# Fitting a helical minibinder to an inhibitor I9 domain

A protein surface that mixes hydrophobic side chains, charges and exposed backbone poses a double problem. A binder must cover the nonpolar groups closely, and it must also offer partners to the polar groups from which it displaces water. The site considered here, formed by strands and loops of an inhibitor I9 domain-containing protein from the yeast family Pichiaceae, is such a surface. All structures and binding effects described below are computational predictions, not experimental measurements.

Target sequence: MTNPDFKTYIVTLKENAAVENFKKAINAIGGEIGHEYSLIKGFSIKIPSISASELHKTEGINTIEEDKEVNIQ

Starting minibinder, 89 residues: MPSFLKRVLEEIEKYAKSPASAESVVDALIKIVEDDDDDDDDDGGGSSKAKKKKKMLKKYLKQLRKEAKKISFRAVILQLKIILKRFMQ

Structure prediction before any mutation:
Amino acid sequence: MTNPDFKTYIVTLKENAAVENFKKAINAIGGEIGHEYSLIKGFSIKIPSISASELHKTEGINTIEEDKEVNIQ
Amino acid sequence: MPSFLKRVLEEIEKYAKSPASAESVVDALIKIVEDDDDDDDDDGGGSSKAKKKKKMLKKYLKQLRKEAKKISFRAVILQLKIILKRFMQ
Repeated sequence: MTNPDFKTYIVTLKENAAVENFKKAINAIGGEIGHEYSLIKGFSIKIPSISASELHKTEGINTIEEDKEVNIQ
Repeated sequence: MPSFLKRVLEEIEKYAKSPASAESVVDALIKIVEDDDDDDDDDGGGSSKAKKKKKMLKKYLKQLRKEAKKISFRAVILQLKIILKRFMQ
């Protein structure tokens, strides 16, 4: 048993992107939607780290950023 | 650009150098906007456009404040950057 293989990403979508299709694509690669942001068209998602390349290939994505902790004790 | 936007950008840069809680960042930005509002220090030169931008930014910041407890610091900063770019277009 290893530590979690999942990574958290912050993703924004293009204005014309279909949110439902994006959510289906994330679920298809073994990921899940964490939080849907209210002020921008974007999400926190948690996906298997080995699936990160598939995330970058997903149509409709505007930006992708790994959500790493900034203030580590 | 409007003076309150400059102050907001400066405050964001300060937290980028010395990160704090997401809630603290948003609270500090709201205070900058509210202090500008309360002082009513606007001159006539840019008041109508700057006033609309200030009112909209204040609305977005208050909404983000409600969300800040639920999302990561990085997500708060990203939303701030995107929102501010809208005002600088």

In the starting model, the binder uses mainly helices 3 and 4 and the loop between them. Helix 3 lies against target His35, Ser38 and Leu39. Helix 4 covers target Ile10, Tyr37, Leu39 and Ile40 and reaches the acidic Glu65 and Asp67. Each round edits the best binder so far, called the parent sequence, and is judged against it.

## Round 1: Phe73His

Phe73His is predicted to be harmless, with no clear gain, so the parent sequence stays. Phe73, in helix 4, only grazes target Val70, and the more polar histidine has no lasting partner. Binder Tyr60 gains a contact with target Leu39. There appears to be little to lose at position 73 in this setting.

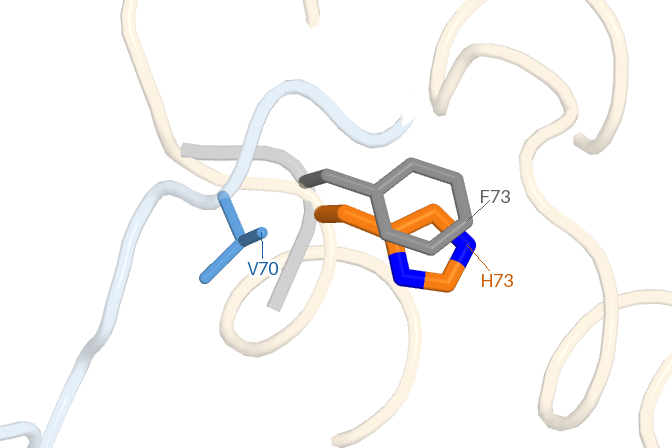
Phe73His beside target Val70, with the old side chain in gray, the new one in orange and target residues in blue. Dashes in these pictures mark polar contacts in a single prediction; a bond that most other predictions lack is treated as absent in the text.

## Round 2: Phe73Val/Ala75Gly

The pair Phe73Val/Ala75Gly is predicted to be neutral and is not kept. Both edits shrink side chains in helix 4. Valine gives up the faint contact with target Val70, and whereas Ala75 rests against target Tyr37, glycine only brushes Tyr37 and Ile10. At target Leu39, binder Gln79 replaces Arg86 as a backbone hydrogen-bond partner, and binder Tyr60 makes contact. The two edits might each do little, or they might cancel.

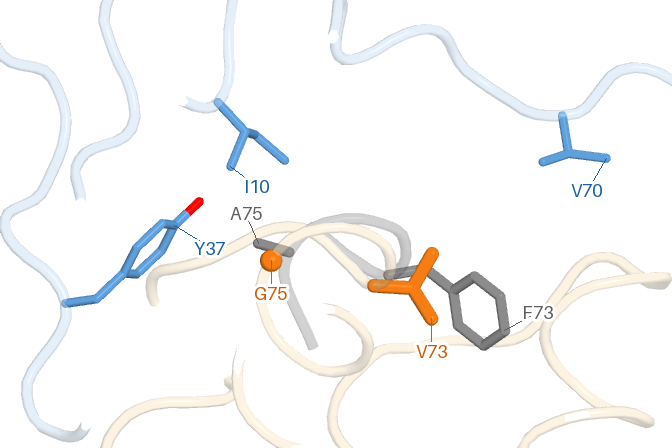
Phe73Val/Ala75Gly with target Ile10, Tyr37 and Val70.

## Round 3: Asp36Glu

The prediction for Asp36Glu is that it is harmless but no improvement, and the parent sequence stands. This binder loop position makes no persistent contact with the target as either residue, and the edit preserves its charge. Binder Tyr60 again meets target Leu39, without evident benefit.

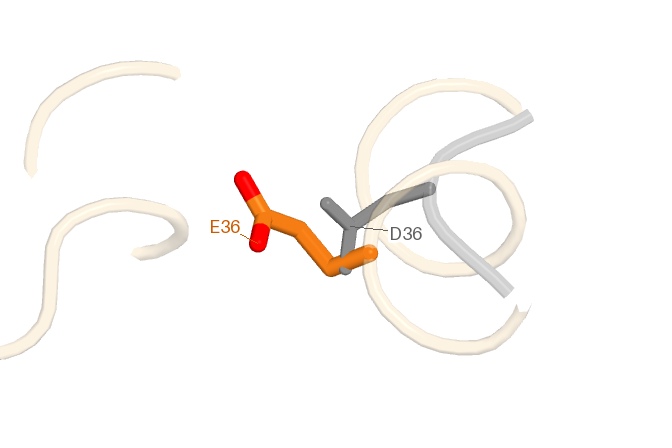
Asp36Glu, with no target residue near enough to be drawn.

## Round 4: Leu64Arg

Leu64Arg is predicted to be very harmful and is discarded. Leu64, in helix 3, makes a hydrophobic contact with target Leu39. With arginine there, the binder can no longer be placed reliably on the target. A likely reason is that a long, charged side chain is costly to accommodate against a nonpolar partner.

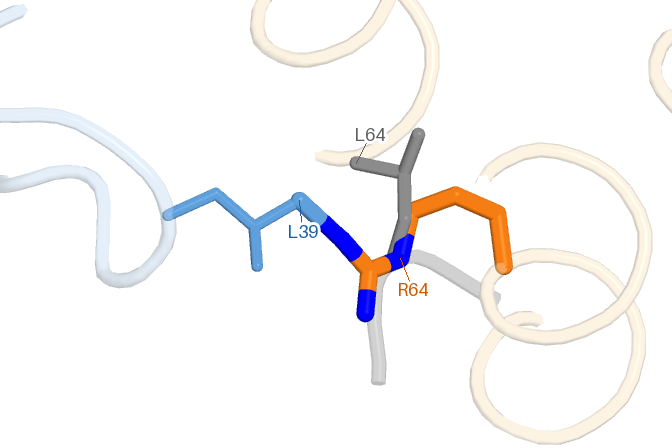
Leu64Arg with target Leu39.

## Round 5: Glu67Thr

A harmful effect is predicted for Glu67Thr, so glutamate stays. From helix 3, Glu67 forms hydrogen bonds with target His35 and with both the side chain and the backbone of target Ser38. Threonine keeps none of these. Although its hydroxyl can form hydrogen bonds, it probably lacks the reach to replace the carboxylate.

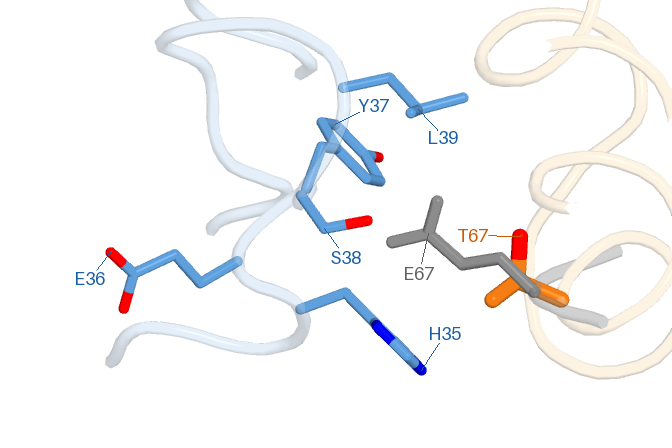
Glu67Thr beside the target segment from His35 to Leu39.

## Round 6: Glu67Phe

Glu67Phe is rejected, with a strongly harmful predicted effect. The modelled complex becomes too uncertain for new contacts to be assigned. Phenylalanine is longer than threonine, but its ring cannot reproduce the hydrogen bonds to target His35 and Ser38. Together, the two edits suggest that this position needs both reach and polarity.

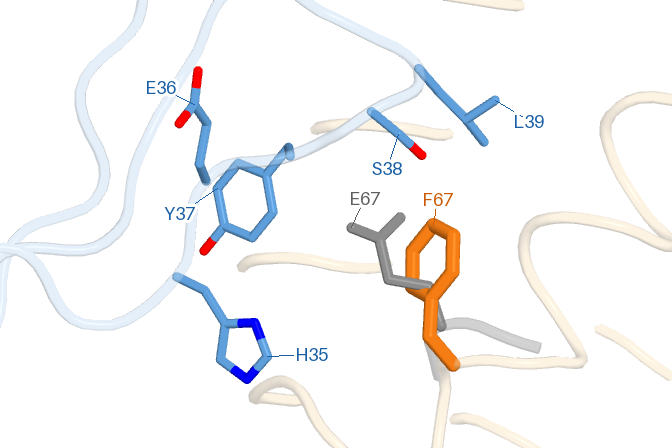
Glu67Phe with target His35, Ser38 and neighboring residues.

## Round 7: Arg86Glu

The charge reversal Arg86Glu is predicted to be harmless, though it brings no advantage and is not retained. Arg86, in helix 4, donates a hydrogen bond to the backbone of target Leu39, whereas glutamate finds no stable partner. Binder Tyr60 meanwhile picks up contact with Leu39. The arginine bond seems dispensable, perhaps because fixing so flexible a side chain costs much of what the bond returns.

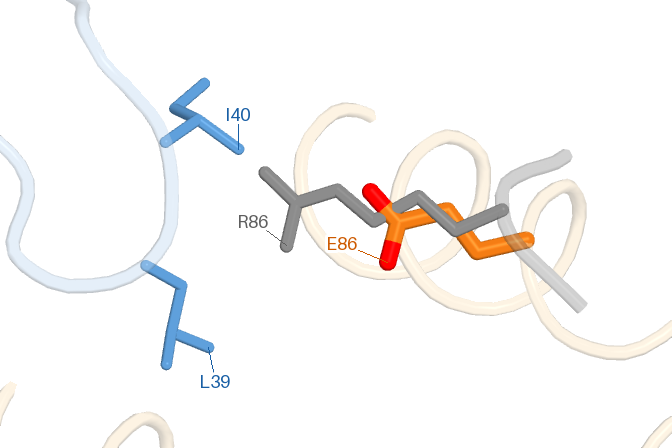
Arg86Glu with target Leu39 and Ile40.

## Round 8: Ser72Gly/Arg86Glu

Taken together, Ser72Gly/Arg86Glu is predicted to be severely harmful, and neither edit is kept. In the parent sequence, Ser72 lies in the loop before helix 4 and hydrogen-bonds to target Asp67, while Arg86 bonds to the backbone of target Leu39. The variant has no trustworthy bound arrangement.

Because Arg86Glu alone is tolerated, suspicion falls on Ser72Gly, either by itself or in combination. Glycine removes the hydroxyl and may also loosen the link between the two contacting helices.

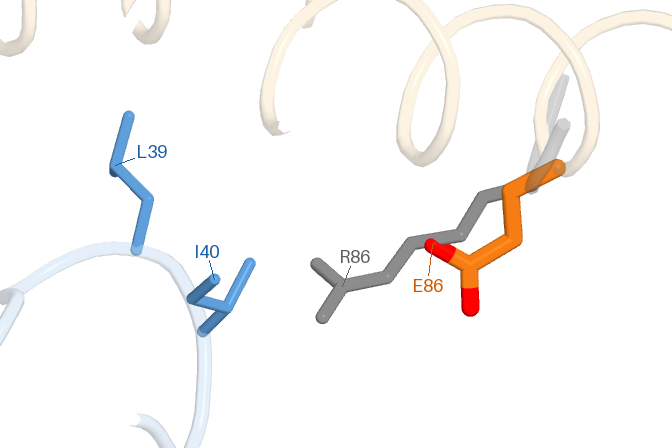
The Arg86Glu edit of the double variant, laid onto the parent sequence's pose, with target Leu39 and Ile40.

## Round 9: Leu64Ile/Gln79Tyr

Leu64Ile/Gln79Tyr is predicted to be helpful, and this variant becomes the parent sequence. Ile64 preserves the contact with target Leu39. In helix 4, Gln79 lies against target Tyr37 and Ile40; tyrosine keeps both, extends to Leu39 and hydrogen-bonds to its backbone. An aromatic ring with a polar tip is a plausible match for a loop that displays hydrophobic side chains beside exposed backbone.

Elsewhere, binder Tyr60, Leu78 and Ile83 gain contacts with target Leu39, Glu65 and Ile40, respectively, while binder Ala75 loses touch with target Tyr37. This round alone cannot divide the credit between the edits.

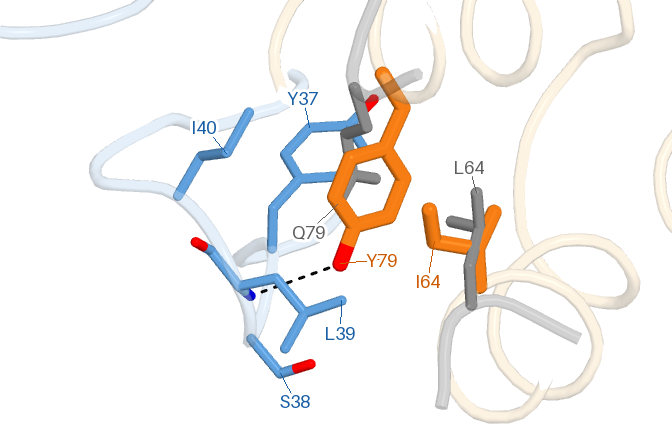
Leu64Ile/Gln79Tyr with target Tyr37, Ser38, Leu39 and Ile40.

## Round 10: Tyr79Gln

The reversion Tyr79Gln is predicted to be harmful, so tyrosine remains. Glutamine still touches target Tyr37 and Ile40 but loses both the packing and the backbone hydrogen bond at Leu39. Binder Ala75 returns to target Tyr37, and binder Leu78 leaves target Glu65. Since Ile64 is unchanged, this comparison isolates a contribution from Tyr79.

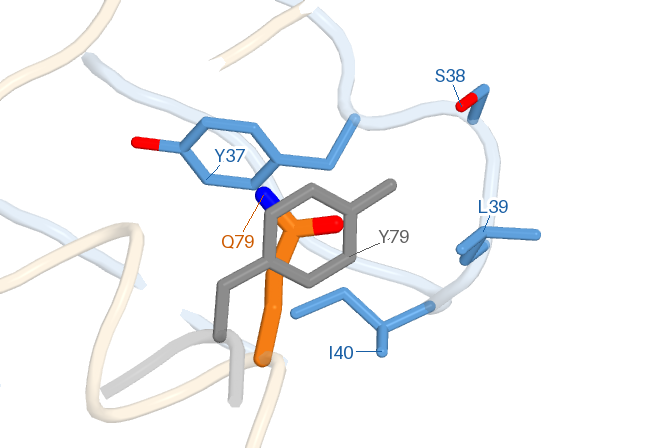
Tyr79Gln beside the target loop from Tyr37 to Ile40.

## Round 11: Ile64Phe

For Ile64Phe, the predicted effect is very harmful, and the edit is dropped. Isoleucine sits against target Leu39, but phenylalanine leaves the binder without a well-defined position on the target. Hydrophobicity alone is evidently insufficient here, and the rigid ring may be too bulky for the space.

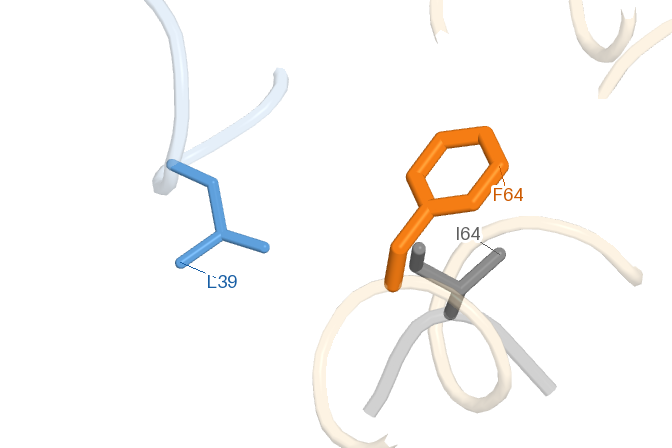
Ile64Phe with target Leu39.

## Round 12: Ile64Leu

The reversion Ile64Leu is predicted to be highly harmful, so isoleucine stays. Leucine now makes only marginal contact with target Leu39. Binder Glu67 loses its hydrogen bond and packing with target His35, although binder Ile82 gains a contact with target Thr12.

Leucine does reach Leu39 in the starting design, where position 79 is glutamine, so positions 64 and 79 appear coupled. Isoleucine branches closer to the backbone, and that shape may be needed to seat helix 3 when Tyr79 also engages Leu39.

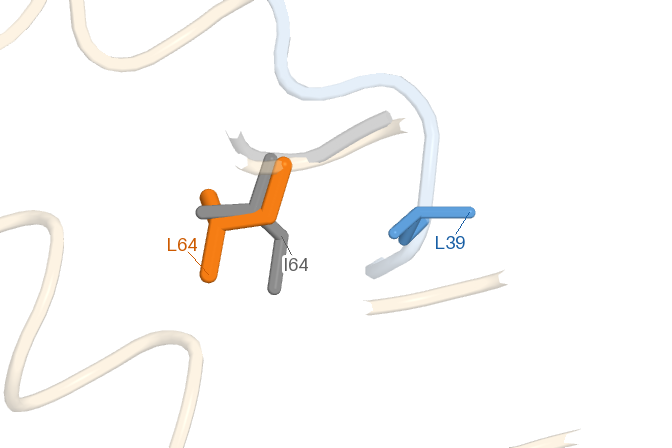
Ile64Leu with target Leu39.

## Round 13: Ser3Ala

Ser3Ala is predicted to make no appreciable difference and is not carried forward. Neither residue at this helix 1 position has a regular target contact. The salt bridge between binder Arg74 and target Glu65 disappears from the model, which hints that this ion pair is not essential.

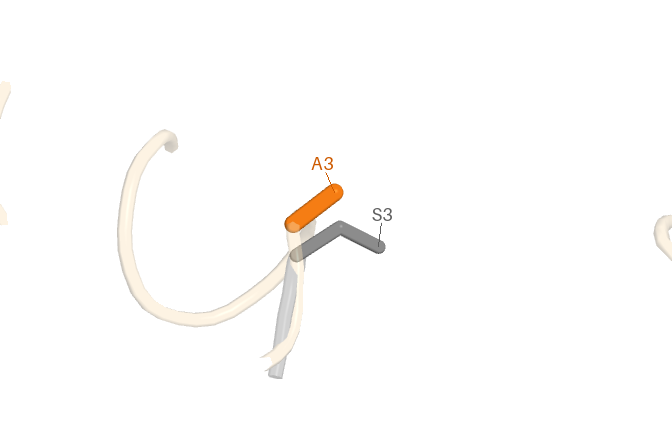
Ser3Ala, with no target residue close enough to appear.

## Round 14: Ala75Gly

Ala75Gly, predicted to be helpful, enters the parent sequence. Alanine at this stage rests on target Ile10, whereas glycine only skims Ile10 and Tyr37. The gains lie nearby: binder Phe73 settles against target Val70, Arg74 hydrogen-bonds to the backbone of target Lys68, and Tyr79 bonds to target Ser38. In exchange, Arg74 releases the backbone of target Glu66, and binder Leu78 leaves target Glu65.

Glycine usually destabilizes a helix, but removing a methyl group may let helix 4 sit more favorably. The same edit brings no gain in round 2, where Phe73 is also replaced and Ile64 and Tyr79 are absent, so its value probably depends on these other positions.

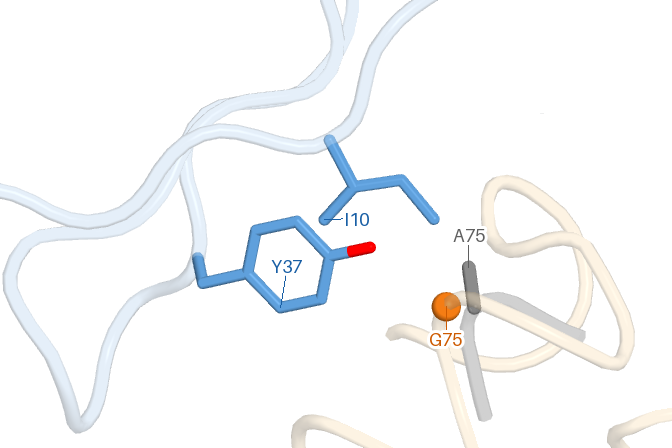
Ala75Gly with target Ile10 and Tyr37.

## Round 15: Ala22Pro

A helpful effect is predicted for Ala22Pro, and the parent sequence takes it up. Position 22, in helix 2, has no sustained target contact before or after, so the contacts do not explain the result. Proline restricts backbone rotation and might steady the local fold, but that is conjecture.

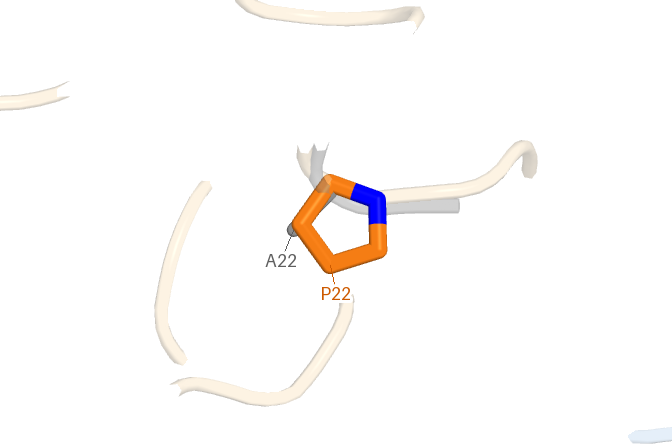
Ala22Pro, with no target residue within drawing distance.

## Round 16: Gln63Ile

Gln63Ile is predicted to be harmless and no better, leaving the parent sequence unchanged. Gln63, in helix 3, touches target Leu39 and hydrogen-bonds to target Ser38. Isoleucine keeps only the Leu39 contact. Either the hydrogen bond is worth little, or the more hydrophobic side chain makes up for it.

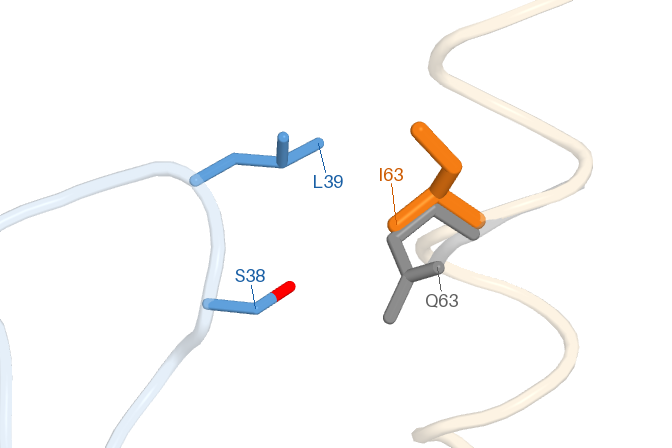
Gln63Ile with target Ser38 and Leu39.

## Round 17: Gln63Ile/Tyr79Gln

The combination Gln63Ile/Tyr79Gln is predicted to be harmful and is set aside. Ile63 again keeps contact with target Leu39 but loses the bond to Ser38. Gln79 retains target Tyr37 and Ile40, while giving up tyrosine's packing against Leu39 and its hydrogen bonds to Ser38 and the loop backbone. Binder Glu67 also loses its packing against target Ser38. Since Gln63Ile alone is neutral, the loss of tyrosine is the likely cause, in agreement with round 10.

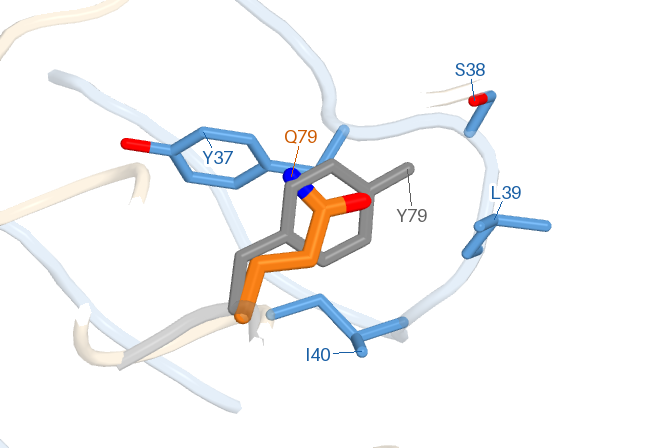
The Tyr79Gln edit with target Tyr37, Ser38, Leu39 and Ile40.

## The final design

The best design overall is the parent sequence established in round 15, which carries Ala22Pro/Leu64Ile/Ala75Gly/Gln79Tyr. It is predicted to be far better than the starting design, and its interface is modelled with confidence.

Final sequence: MPSFLKRVLEEIEKYAKSPASPESVVDALIKIVEDDDDDDDDDGGGSSKAKKKKKMLKKYLKQIRKEAKKISFRGVILYLKIILKRFMQ

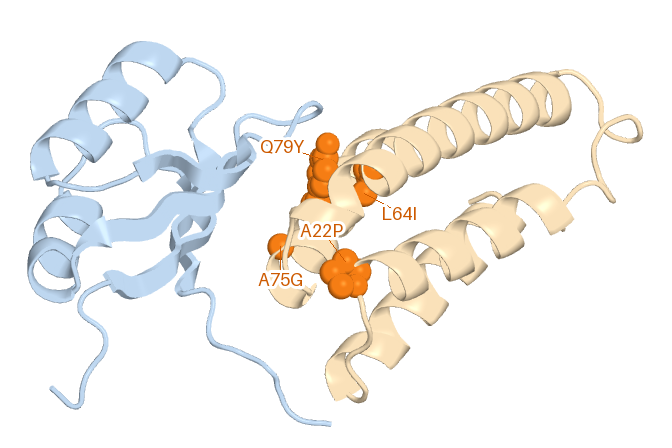
The whole final complex, with the target in pale blue, the binder in pale orange and side chains that differ from the start as orange spheres.

## What this target wants from a binder

The predictions favor a binder that surrounds the target loop from Tyr37 to Ile40 with closely fitted nonpolar groups while satisfying its polar atoms. Tyrosine at binder position 79 does both jobs, and with it the preferred residue at 64 is isoleucine. Binder Tyr60, Ile71, Leu78, Ile82 and Ile83 extend the modelled hydrophobic surface, although no edit tests them.

Among polar contacts, the predictions favor glutamate at 67, which reaches target His35 and Ser38, and probably serine at 72, opposite target Asp67. In this setting they also prefer glycine at 75 and, away from the interface, proline at 22. Binder positions 63 and 86 tolerate the single edits tried there.

The changes to avoid, by the same predictions, are arginine or phenylalanine at 64, leucine at 64 alongside Tyr79, a short or nonpolar side chain at 67, a return to glutamine at 79, and probably glycine at 72.